The site on this bacterial GIY-YIG domain-containing protein mixes aliphatic side chains with charged ones, across a helical segment, its flanking loops and nearby strands. A binder must cover the nonpolar surface without stranding the charges away from water. All structures and effects reported here are computed, not measured.

Target sequence: MVWSLYILRCGDGTLYTGVATDVARRLGEHQAQGPKAAKYVRGRAPLELVHTREVGTRSEALKEEWRIKRLSRAQKEALLLV

Starting antibody Fv: VH: QVQLQQSGAELAKPGASVNLSCKASGYGSNIFAIHWVKQRPGQGLEWIGYILPFYDQTSYNQQFKDKATLTADKSSSTAYMQLSRLTYEDSSVYYCARIYYDEKKSNYLGFVWGTGTTVTVSS VL: DVLMTQIPLSLPVSLGDQASISCRSSQNLLHSNGKPFFEWYLQKPGQSPKLLIYKISNRASGVPDRFSGSGSGTDFTLKISRVEAEDLGVYYCFQRLNRLSTFGSGTKLEIK

This is the structural model for those sequences.
């Protein structure tokens, strides 16, 4: 089972980082804005998928998620703009 | 104000290697990716690849993956491209280019370009 | 890899003419991943390329309003309403999809 990292741009301009085995399904859950959406993204529609990347195991994906969450806003934008 | 200073012209023999440098100054100098582009005399632009310095991430055009090696030194805000096993086809101007990002608008504004480094491969 | 096809390769004009340059990509550049990084660059003789248009239709700072970009999906167009001498040179379209980038072949805008 391959885990992917993804980043959403929220309606307030903030960035949300998550991991999933099926990014399309997970994005649909966030966009529905119901109980399956992450707490952070609820109320922050519209949500735009701006980055996705396959990572590997769940553990590897969680480590990469942590690494990205520690980046400054400028560093996250640089990662998105490549 | 973003500026890219490229190293001087190189003259090399077939089979040799050369190292080109690109020093970024101004906002984002160790943050945004440095891209490399080849242009043979009278020819178009060919994208070689990029390096994202703070993340140690590279991406290469498949045609260049065995020709070019991209590295960066974050302490000096300098990106490097090594061209190996040079042939006459490698004689070109090589540009570095960096994304310009307007933090106030949360928006990118395309590339700012260096002035280019001419590499001449001659026996 | 994304192939970028520019038409025409050479565009002879008289000053004051309208000019239109096409660029077609082999893949849809407005993918659901939201990264439509499509740009136009002008390279004048002996100079580095300079940005004209970013994100398909936005003029870079200092670019006159006679330049306009449009398009979506796979088909993109740069128009110059009244060509001036300073507009002469080679125009390149450029894309940055999925961490890989491609320039178009170039269109040389030159005087008849």
């Amino acid at each position: 089972m391959v885990w992917s990292l993804y980043i959403l741009r929220c309606g307030d301009g903030t960035l949300y980082t998550g991991v999933a085995t099926d990014v399309a399904r997970r994005l649909g859950e966030h966009q529905a804005q119901g109980p399956k959406a992450a707490k952070y993204v609820r109320g922050r529609a519209p949500l735009e998928l701006v980055h996705t990347r396959e990572v590997g195991t769940r553990s590897e994906a969680l480590k990469e998620e942590w690494r990205i969450k520690r980046l400054s806003r400028a560093q996250k934008e640089a990662l998105l703009l490549v | 104000q973003v500026q890219l200073q490229q190293s001087g012209a190189e003259l090399a023999k077939p089979g040799a290697s050369v190292n080109l440098s690109c020093k970024a100054s101004g906002y984002g100098s160790n943050i945004f990716a440095i891209h490399w582009v080849k242009q043979r005399p009278g020819q178009g632009l060919e994208w070689i690849g990029y390096i994202l310095p703070f993340y140690d991430q590279t991406s290469y055009n498949q045609q260049f993956k065995d020709k070019a090696t991209l590295t960066a030194d974050k302490s000096s805000s300098t990106a490097y491209m090594q061209l190996s096993r040079l042939t006459y086809e490698d004689s070109s101007v090589y540009y570095c280019a960096r994304i310009y990002y307007d933090e106030k608008k949360s928006n990118y504004l395309g590339f700012v370009w260096g002035t280019g480094t001419t590499v001449t491969v001659s026996s | 890899d994304v192939l970028m096809t520019q038409i025409p390769l050479s565009l002879p004009v008289s000053l004051g003419d309208q000019a239109s340059i096409s660029c077609r990509s082999s893949q849809n550049l407005l993918h659901s991943n939201g990264k439509p990084f499509f740009e136009w660059y002008l390279q004048k003789p002996g100079q580095s390329p300079k940005l004209l248009i970013y994100k398909i239709s936005n003029r870079a700072s200092g670019v006159p309003d006679r330049f306009s970009g449009s398009g979506s999906g796979t088909d993109f167009t740069l128009k110059i309403s009244r060509v001036e001498a300073e507009d002469l040179g080679v125009y390149y379209c450029f894309q940055r999809l999925n961490r890989l980038s491609t320039f178009g072949s170039g269109t040389k805008l030159e005087i008849k």

Numbering is sequential along each chain. Binder residues are marked VH or VL, and unmarked residues belong to the target. Each variant is compared with the parent sequence, the best design up to that point.

VH Tyr55 to Trp with VL Arg99 to Met is a probable impairment of predicted binding. The tyrosine, in CDR-H2, hydrogen bonds to Glu64 and the Arg67 backbone while resting against Arg67, Ile68 and Leu79. Tryptophan adds Arg53 and Leu71 but makes neither hydrogen bond, and methionine only grazes Val82, where the arginine packed. Either edit could be responsible.

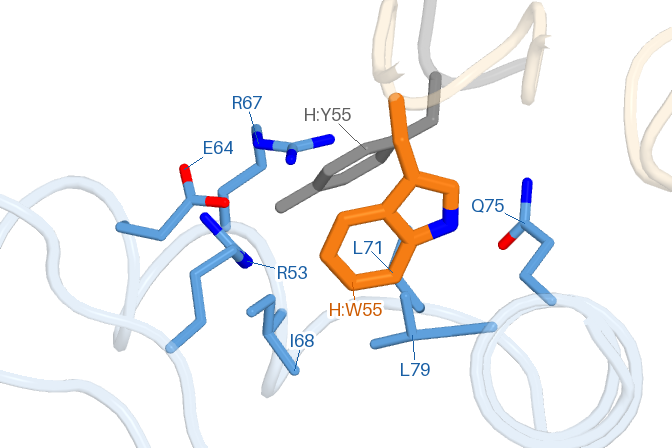
VH Tyr55 to Trp near Glu64, Arg67, Ile68 and Leu79, with the old side chain gray, the new one orange and target residues blue. The close-ups each come from a single predicted structure, whose polar contacts are dashed; the description keeps to bonds found in a majority of the models.

Binding by the variant with VH Tyr50 to Val and VL Asn33 to Leu is predicted to trail that of the parent sequence. Valine still touches Val82, and the CDR-L1 leucine finds Val23, Ala24 and Leu49. However, VH Tyr101 and VH Tyr108 in CDR-H3 lose Glu77 and Leu81, respectively, and VL Arg99 approaches the like-charged Arg53. These costs may outweigh the new nonpolar contacts.

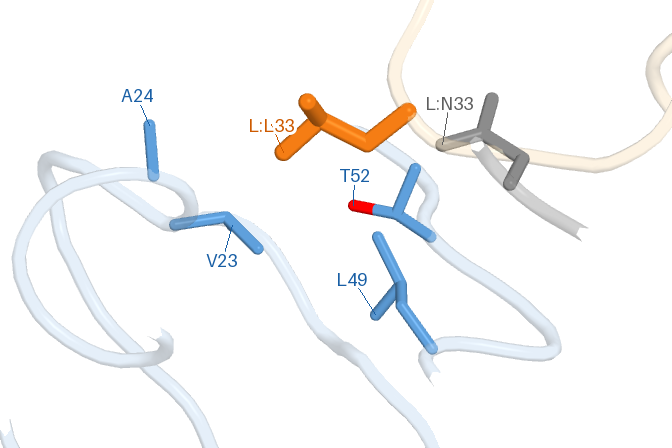
VL Asn33 to Leu near Val23, Ala24 and Leu49.

The variant with VH Ala33 to Met and VH Tyr50 to Trp is expected to bind less avidly than the parent sequence. Both larger side chains lie against Val82, which alanine scarcely reached. VL Arg99 again nears Arg53, and extra bulk around one small valine appears to bring no net benefit.

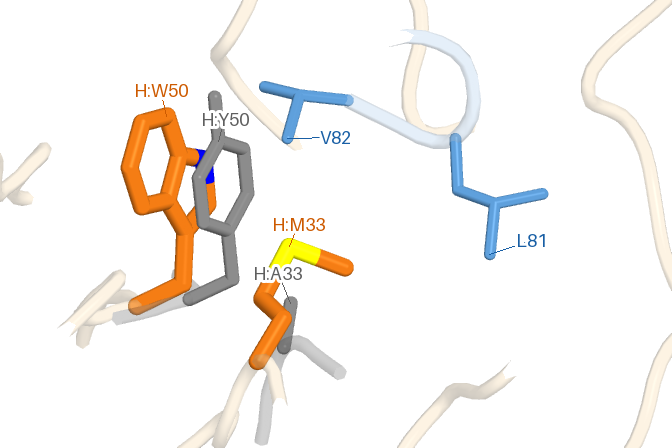
VH Ala33 to Met and VH Tyr50 to Trp beside Leu81 and Val82.

For VH Phe32 to Val with VH Leu52 to Trp, predicted binding deteriorates. The CDR-H1 phenylalanine covered Ala78 and Leu81, whereas valine merely brushes Ala78. Tryptophan keeps the leucine's contacts with Leu79 and Val82 but loses Ala78. The binder shifts and VH Tyr55 parts from Glu64, suggesting that the redistributed bulk fits the helix poorly.

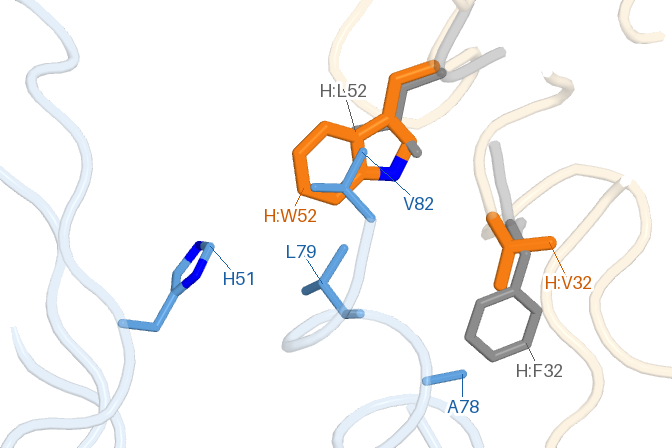
VH Phe32 to Val and VH Leu52 to Trp near Ala78, Leu79 and Val82, with the old binder laid onto the new pose.

The variant with VH Tyr55 to Met and VL Lys35 to Tyr may well bind as tightly as the parent sequence, according to the prediction. Methionine retains only the Leu79 contact, while the new CDR-L1 tyrosine reaches Leu81, where lysine had no lasting partner. A gain may offset a loss, or both may matter little. Neither edit is kept.

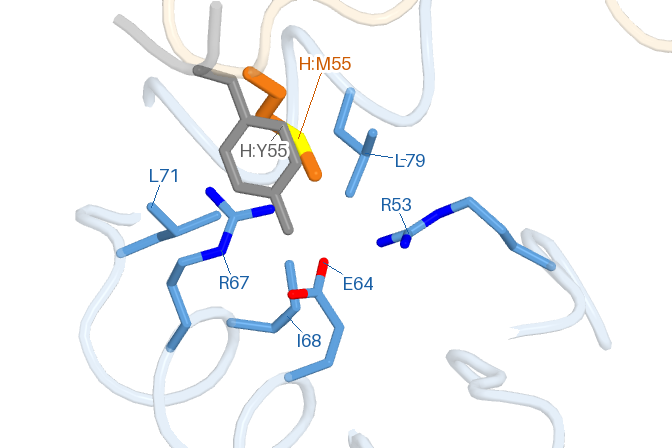
VH Tyr55 to Met near Glu64, Arg67, Ile68 and Leu79.

VH Phe54 to Leu with VH Tyr101 to Leu makes the predicted interaction weaker than in the parent sequence. The phenylalanine lay against Leu71 and Gln75, and the tyrosine against Glu77 and Leu81. The variant cannot be placed reliably, so a need for these broad aromatic faces is only an inference.

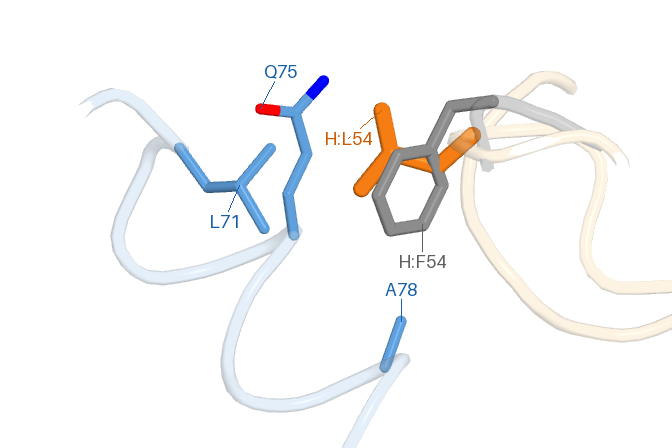
VH Phe54 to Leu near Leu71, Gln75 and Ala78, with the variant laid onto the parent's pose.

VH Asn30 to Asp with VH Tyr55 to Leu is a probable wash for predicted binding. VH position 30 has no persistent contact with either side chain. Leucine gives up the tyrosine's hydrogen bonds but fits against Ile68, Leu71 and Leu79, suggesting that those bonds are dispensable. The parent sequence stays.

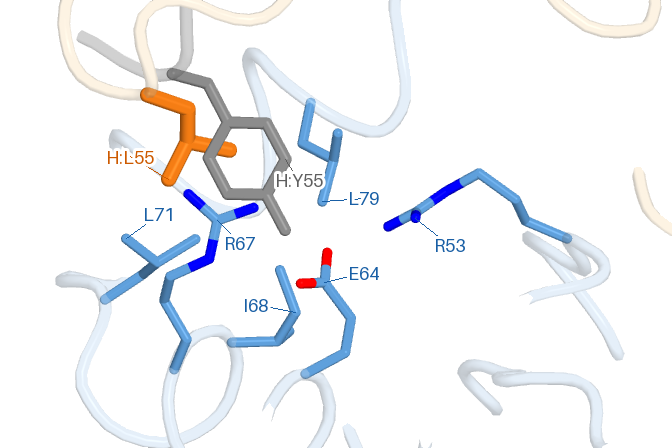
VH Tyr55 to Leu near Glu64, Ile68, Leu71 and Leu79.

Binding by the variant with VH Phe32 to Trp and VH Tyr50 to Leu is predicted to trail the parent sequence by a wide margin. The original rings covered Ala78, Leu81 and Val82. No dependable binding geometry emerges, so crowding by tryptophan cannot be distinguished from lost coverage by leucine.

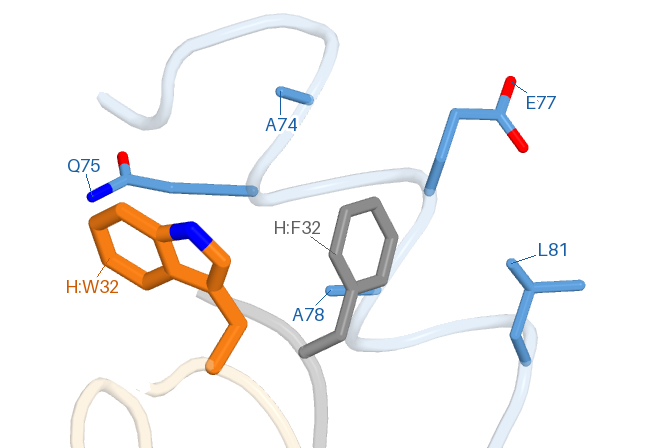
VH Phe32 to Trp near Ala78 and Leu81, with the variant laid onto the parent's pose.

The variant with VH Phe32 to Met and VH Phe54 to Lys is expected to bind less avidly than the parent sequence. Methionine holds Leu81 but not Ala78, lysine finds no stable partner, and the binder adopts a different orientation. A flexible cation is plausibly a poor substitute for a ring against Leu71.

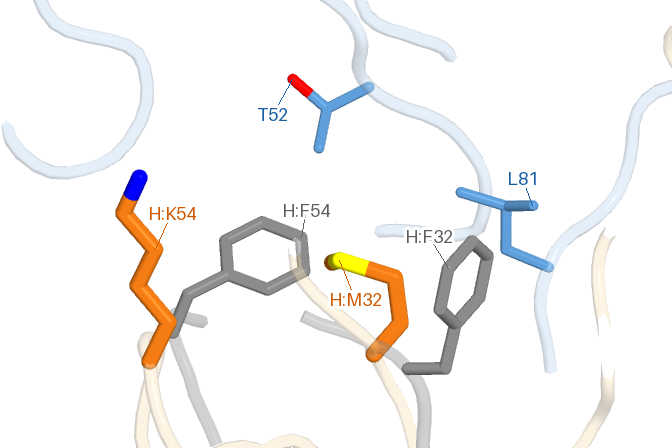
VH Phe32 to Met and VH Phe54 to Lys with Thr52 and Leu81, the old binder laid onto the new pose.

For VH Tyr55 to Ala with VH Ile99 to Asn, predicted binding improves. Alanine loses all the tyrosine's contacts, but the CDR-H3 asparagine settles against Leu81, which isoleucine hardly touched. VH Phe54 gains Leu79 and VL Arg96 packs against Leu81 and Val82, while VH Leu52 leaves Val82 and VH Tyr101 leaves Leu81. The smaller side chain at VH position 55 may let the loops reseat, although neither edit is isolated. Both enter the parent sequence.

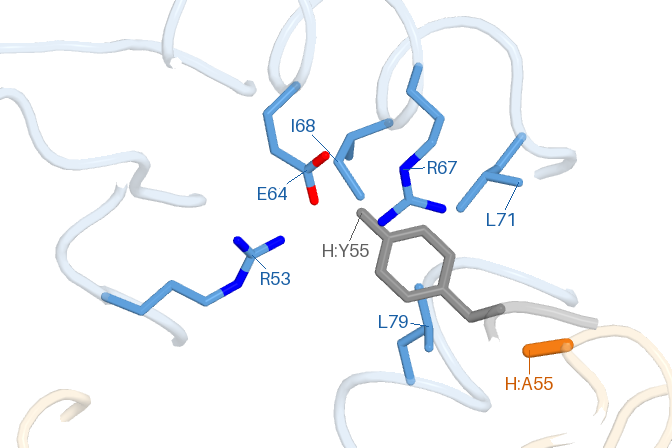
VH Tyr55 to Ala near Glu64, Arg67, Ile68 and Leu79.

The variant with VH Tyr27 to Glu and VH Phe54 to Trp may well match the parent sequence in predicted affinity. Glutamate forfeits only a glancing contact with Ala74. Tryptophan covers Leu71, Gln75 and Leu79 just as phenylalanine does, so this spot seems to accept either ring. The edits are not retained.

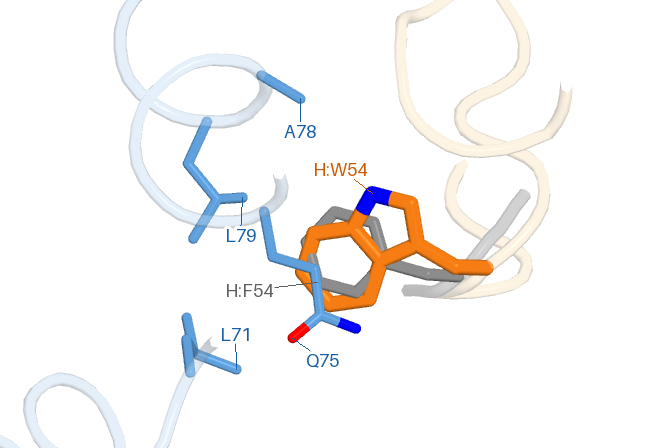
VH Phe54 to Trp near Leu71, Gln75 and Leu79.

VH Ala55 to Phe, VH Gln57 to Glu and VL Lys35 to Tyr together make the predicted interaction stronger than in the parent sequence. Phenylalanine spans His51, Arg53, Ile68 and Leu79, where alanine reached nothing, and a backbone hydrogen bond forms with Arg53. The tyrosine again meets Leu81, while glutamate trades a faint contact with Val82 for one with His51. The binder shifts, gaining backbone hydrogen bonds from VH His35 to Val82 and VH Phe54 to Arg67 but losing some packing on Ala74, Gln75 and Leu81. Bridging strand and helix plausibly helps, and all three edits are carried forward.

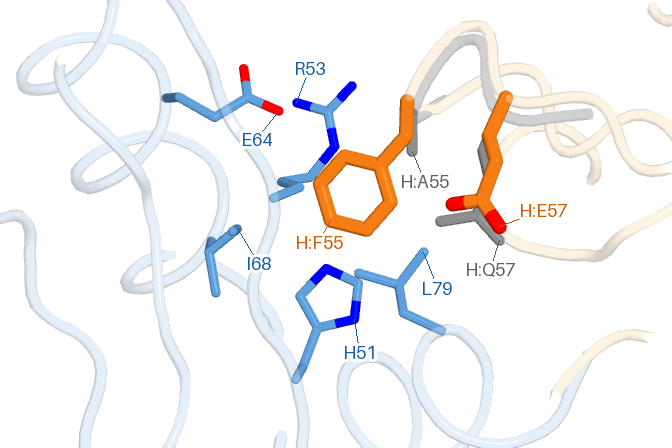
VH Ala55 to Phe and VH Gln57 to Glu near His51, Arg53, Ile68 and Leu79, with the old binder laid onto the new pose.

VH Leu52 to Val, VH Phe55 to Tyr and VL Arg96 to Gln amount to a probable severe impairment of predicted binding. The edits shorten the side chain on Leu79, add a hydroxyl to the bridging ring and replace an arginine bonded to the Val82 backbone. The modelled placement is too uncertain to show which matters.

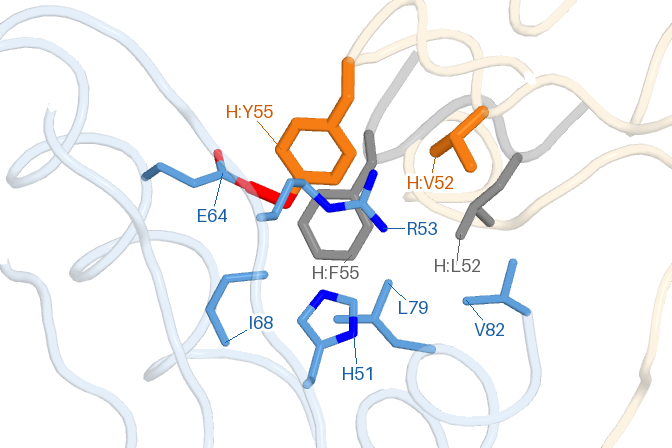
VH Phe55 to Tyr and VH Leu52 to Val near Arg53, Ile68, Leu79 and Val82.

Binding by the variant with VH Asn30 to Thr and VL Asn98 to Pro is predicted to surpass that of the parent sequence. Neither position contacts the target steadily, before or after. VH Glu57 gains a salt bridge with Arg53, while hydrogen bonds from VH Phe55 to Arg53, VH Asn99 to Leu81 and VL Arg99 to His51 disappear. Proline may stiffen CDR-L3, but the contacts do not clearly explain the gain. Both edits are kept.

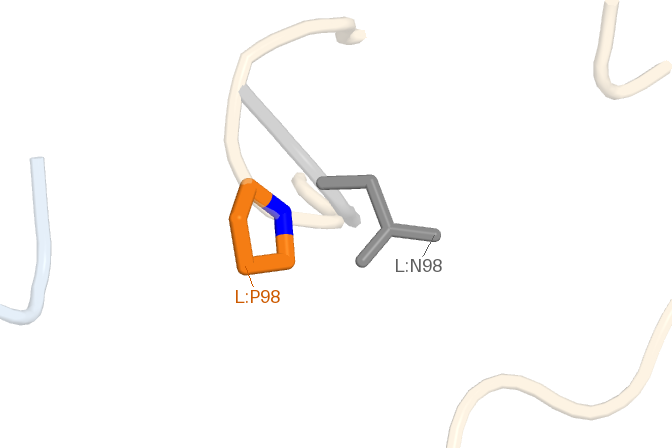
VL Asn98 to Pro, with no target residue close enough to be drawn.

The variant with VH Leu52 to Ile and VH Tyr108 to Phe is expected to bind far less avidly than the parent sequence. Isoleucine touches Val82 instead of Leu79, while phenylalanine stays on Leu81. Despite some new contacts elsewhere, VH Phe32 loses Ala78, VH Tyr50 loses Val82 and VH Phe54 loses Ile68. Branching nearer the backbone may disturb this packing, although the missing hydroxyl could also contribute.

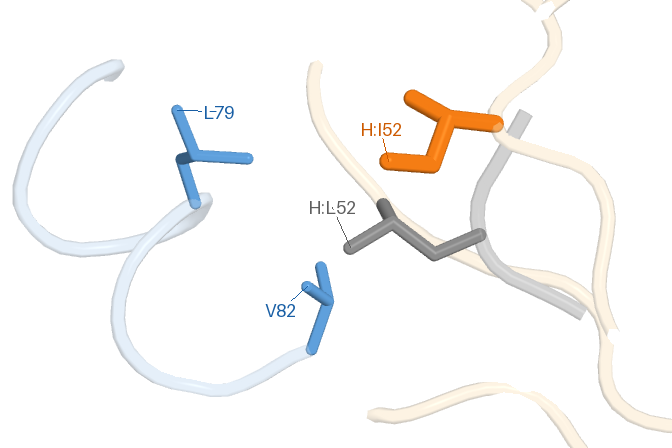
VH Leu52 to Ile near Leu79 and Val82.

The best design overall carries VH Thr30, Phe55, Glu57 and Asn99, with VL Tyr35 and Pro98. It is predicted to bind far better than the starting Fv, with moderate confidence in the modelled interface.

Final sequence: VH: QVQLQQSGAELAKPGASVNLSCKASGYGSTIFAIHWVKQRPGQGLEWIGYILPFFDETSYNQQFKDKATLTADKSSSTAYMQLSRLTYEDSSVYYCARNYYDEKKSNYLGFVWGTGTTVTVSS VL: DVLMTQIPLSLPVSLGDQASISCRSSQNLLHSNGYPFFEWYLQKPGQSPKLLIYKISNRASGVPDRFSGSGSGTDFTLKISRVEAEDLGVYYCFQRLPRLSTFGSGTKLEIK

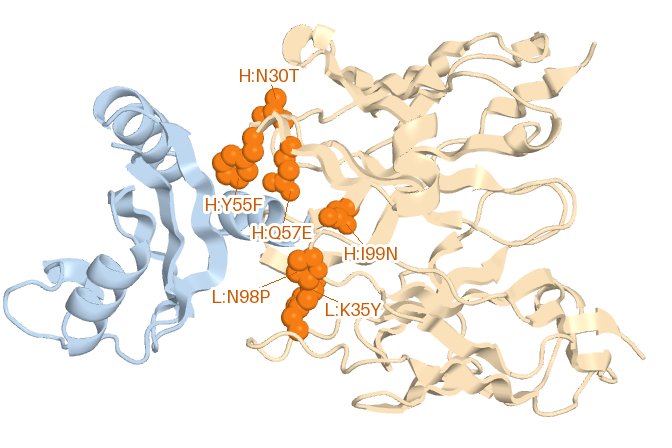
The final complex, with the target pale blue, the binder pale orange and side chains that differ from the start as orange spheres.

The predictions favor nonpolar coverage of Ile68, Leu71, Ala78, Leu79, Leu81 and Val82. In this Fv, that means aromatic rings at VH 32, 50 and 54, leucine at VH 52, phenylalanine at VH 55 reaching toward Arg53, and tyrosines at VH 108 and VL 35 on Leu81. Polar partners complete the site: VH Glu57 pairs with Arg53, VH Asn99 and VL Arg96 hydrogen bond to the Val82 backbone, and VL Ser32 bonds to Glu48. A hydrogen bond to Glu64 appears unnecessary.

The predictions disfavor replacing VH Phe32, VH Tyr50 or VH Leu52, removing the ring at VH 54, and adding bulk around Val82. Positive charge near Arg53 is a possible liability, although VL Arg99 remains there in the best design. Because every variant combines edits, these preferences are inferences about individual positions.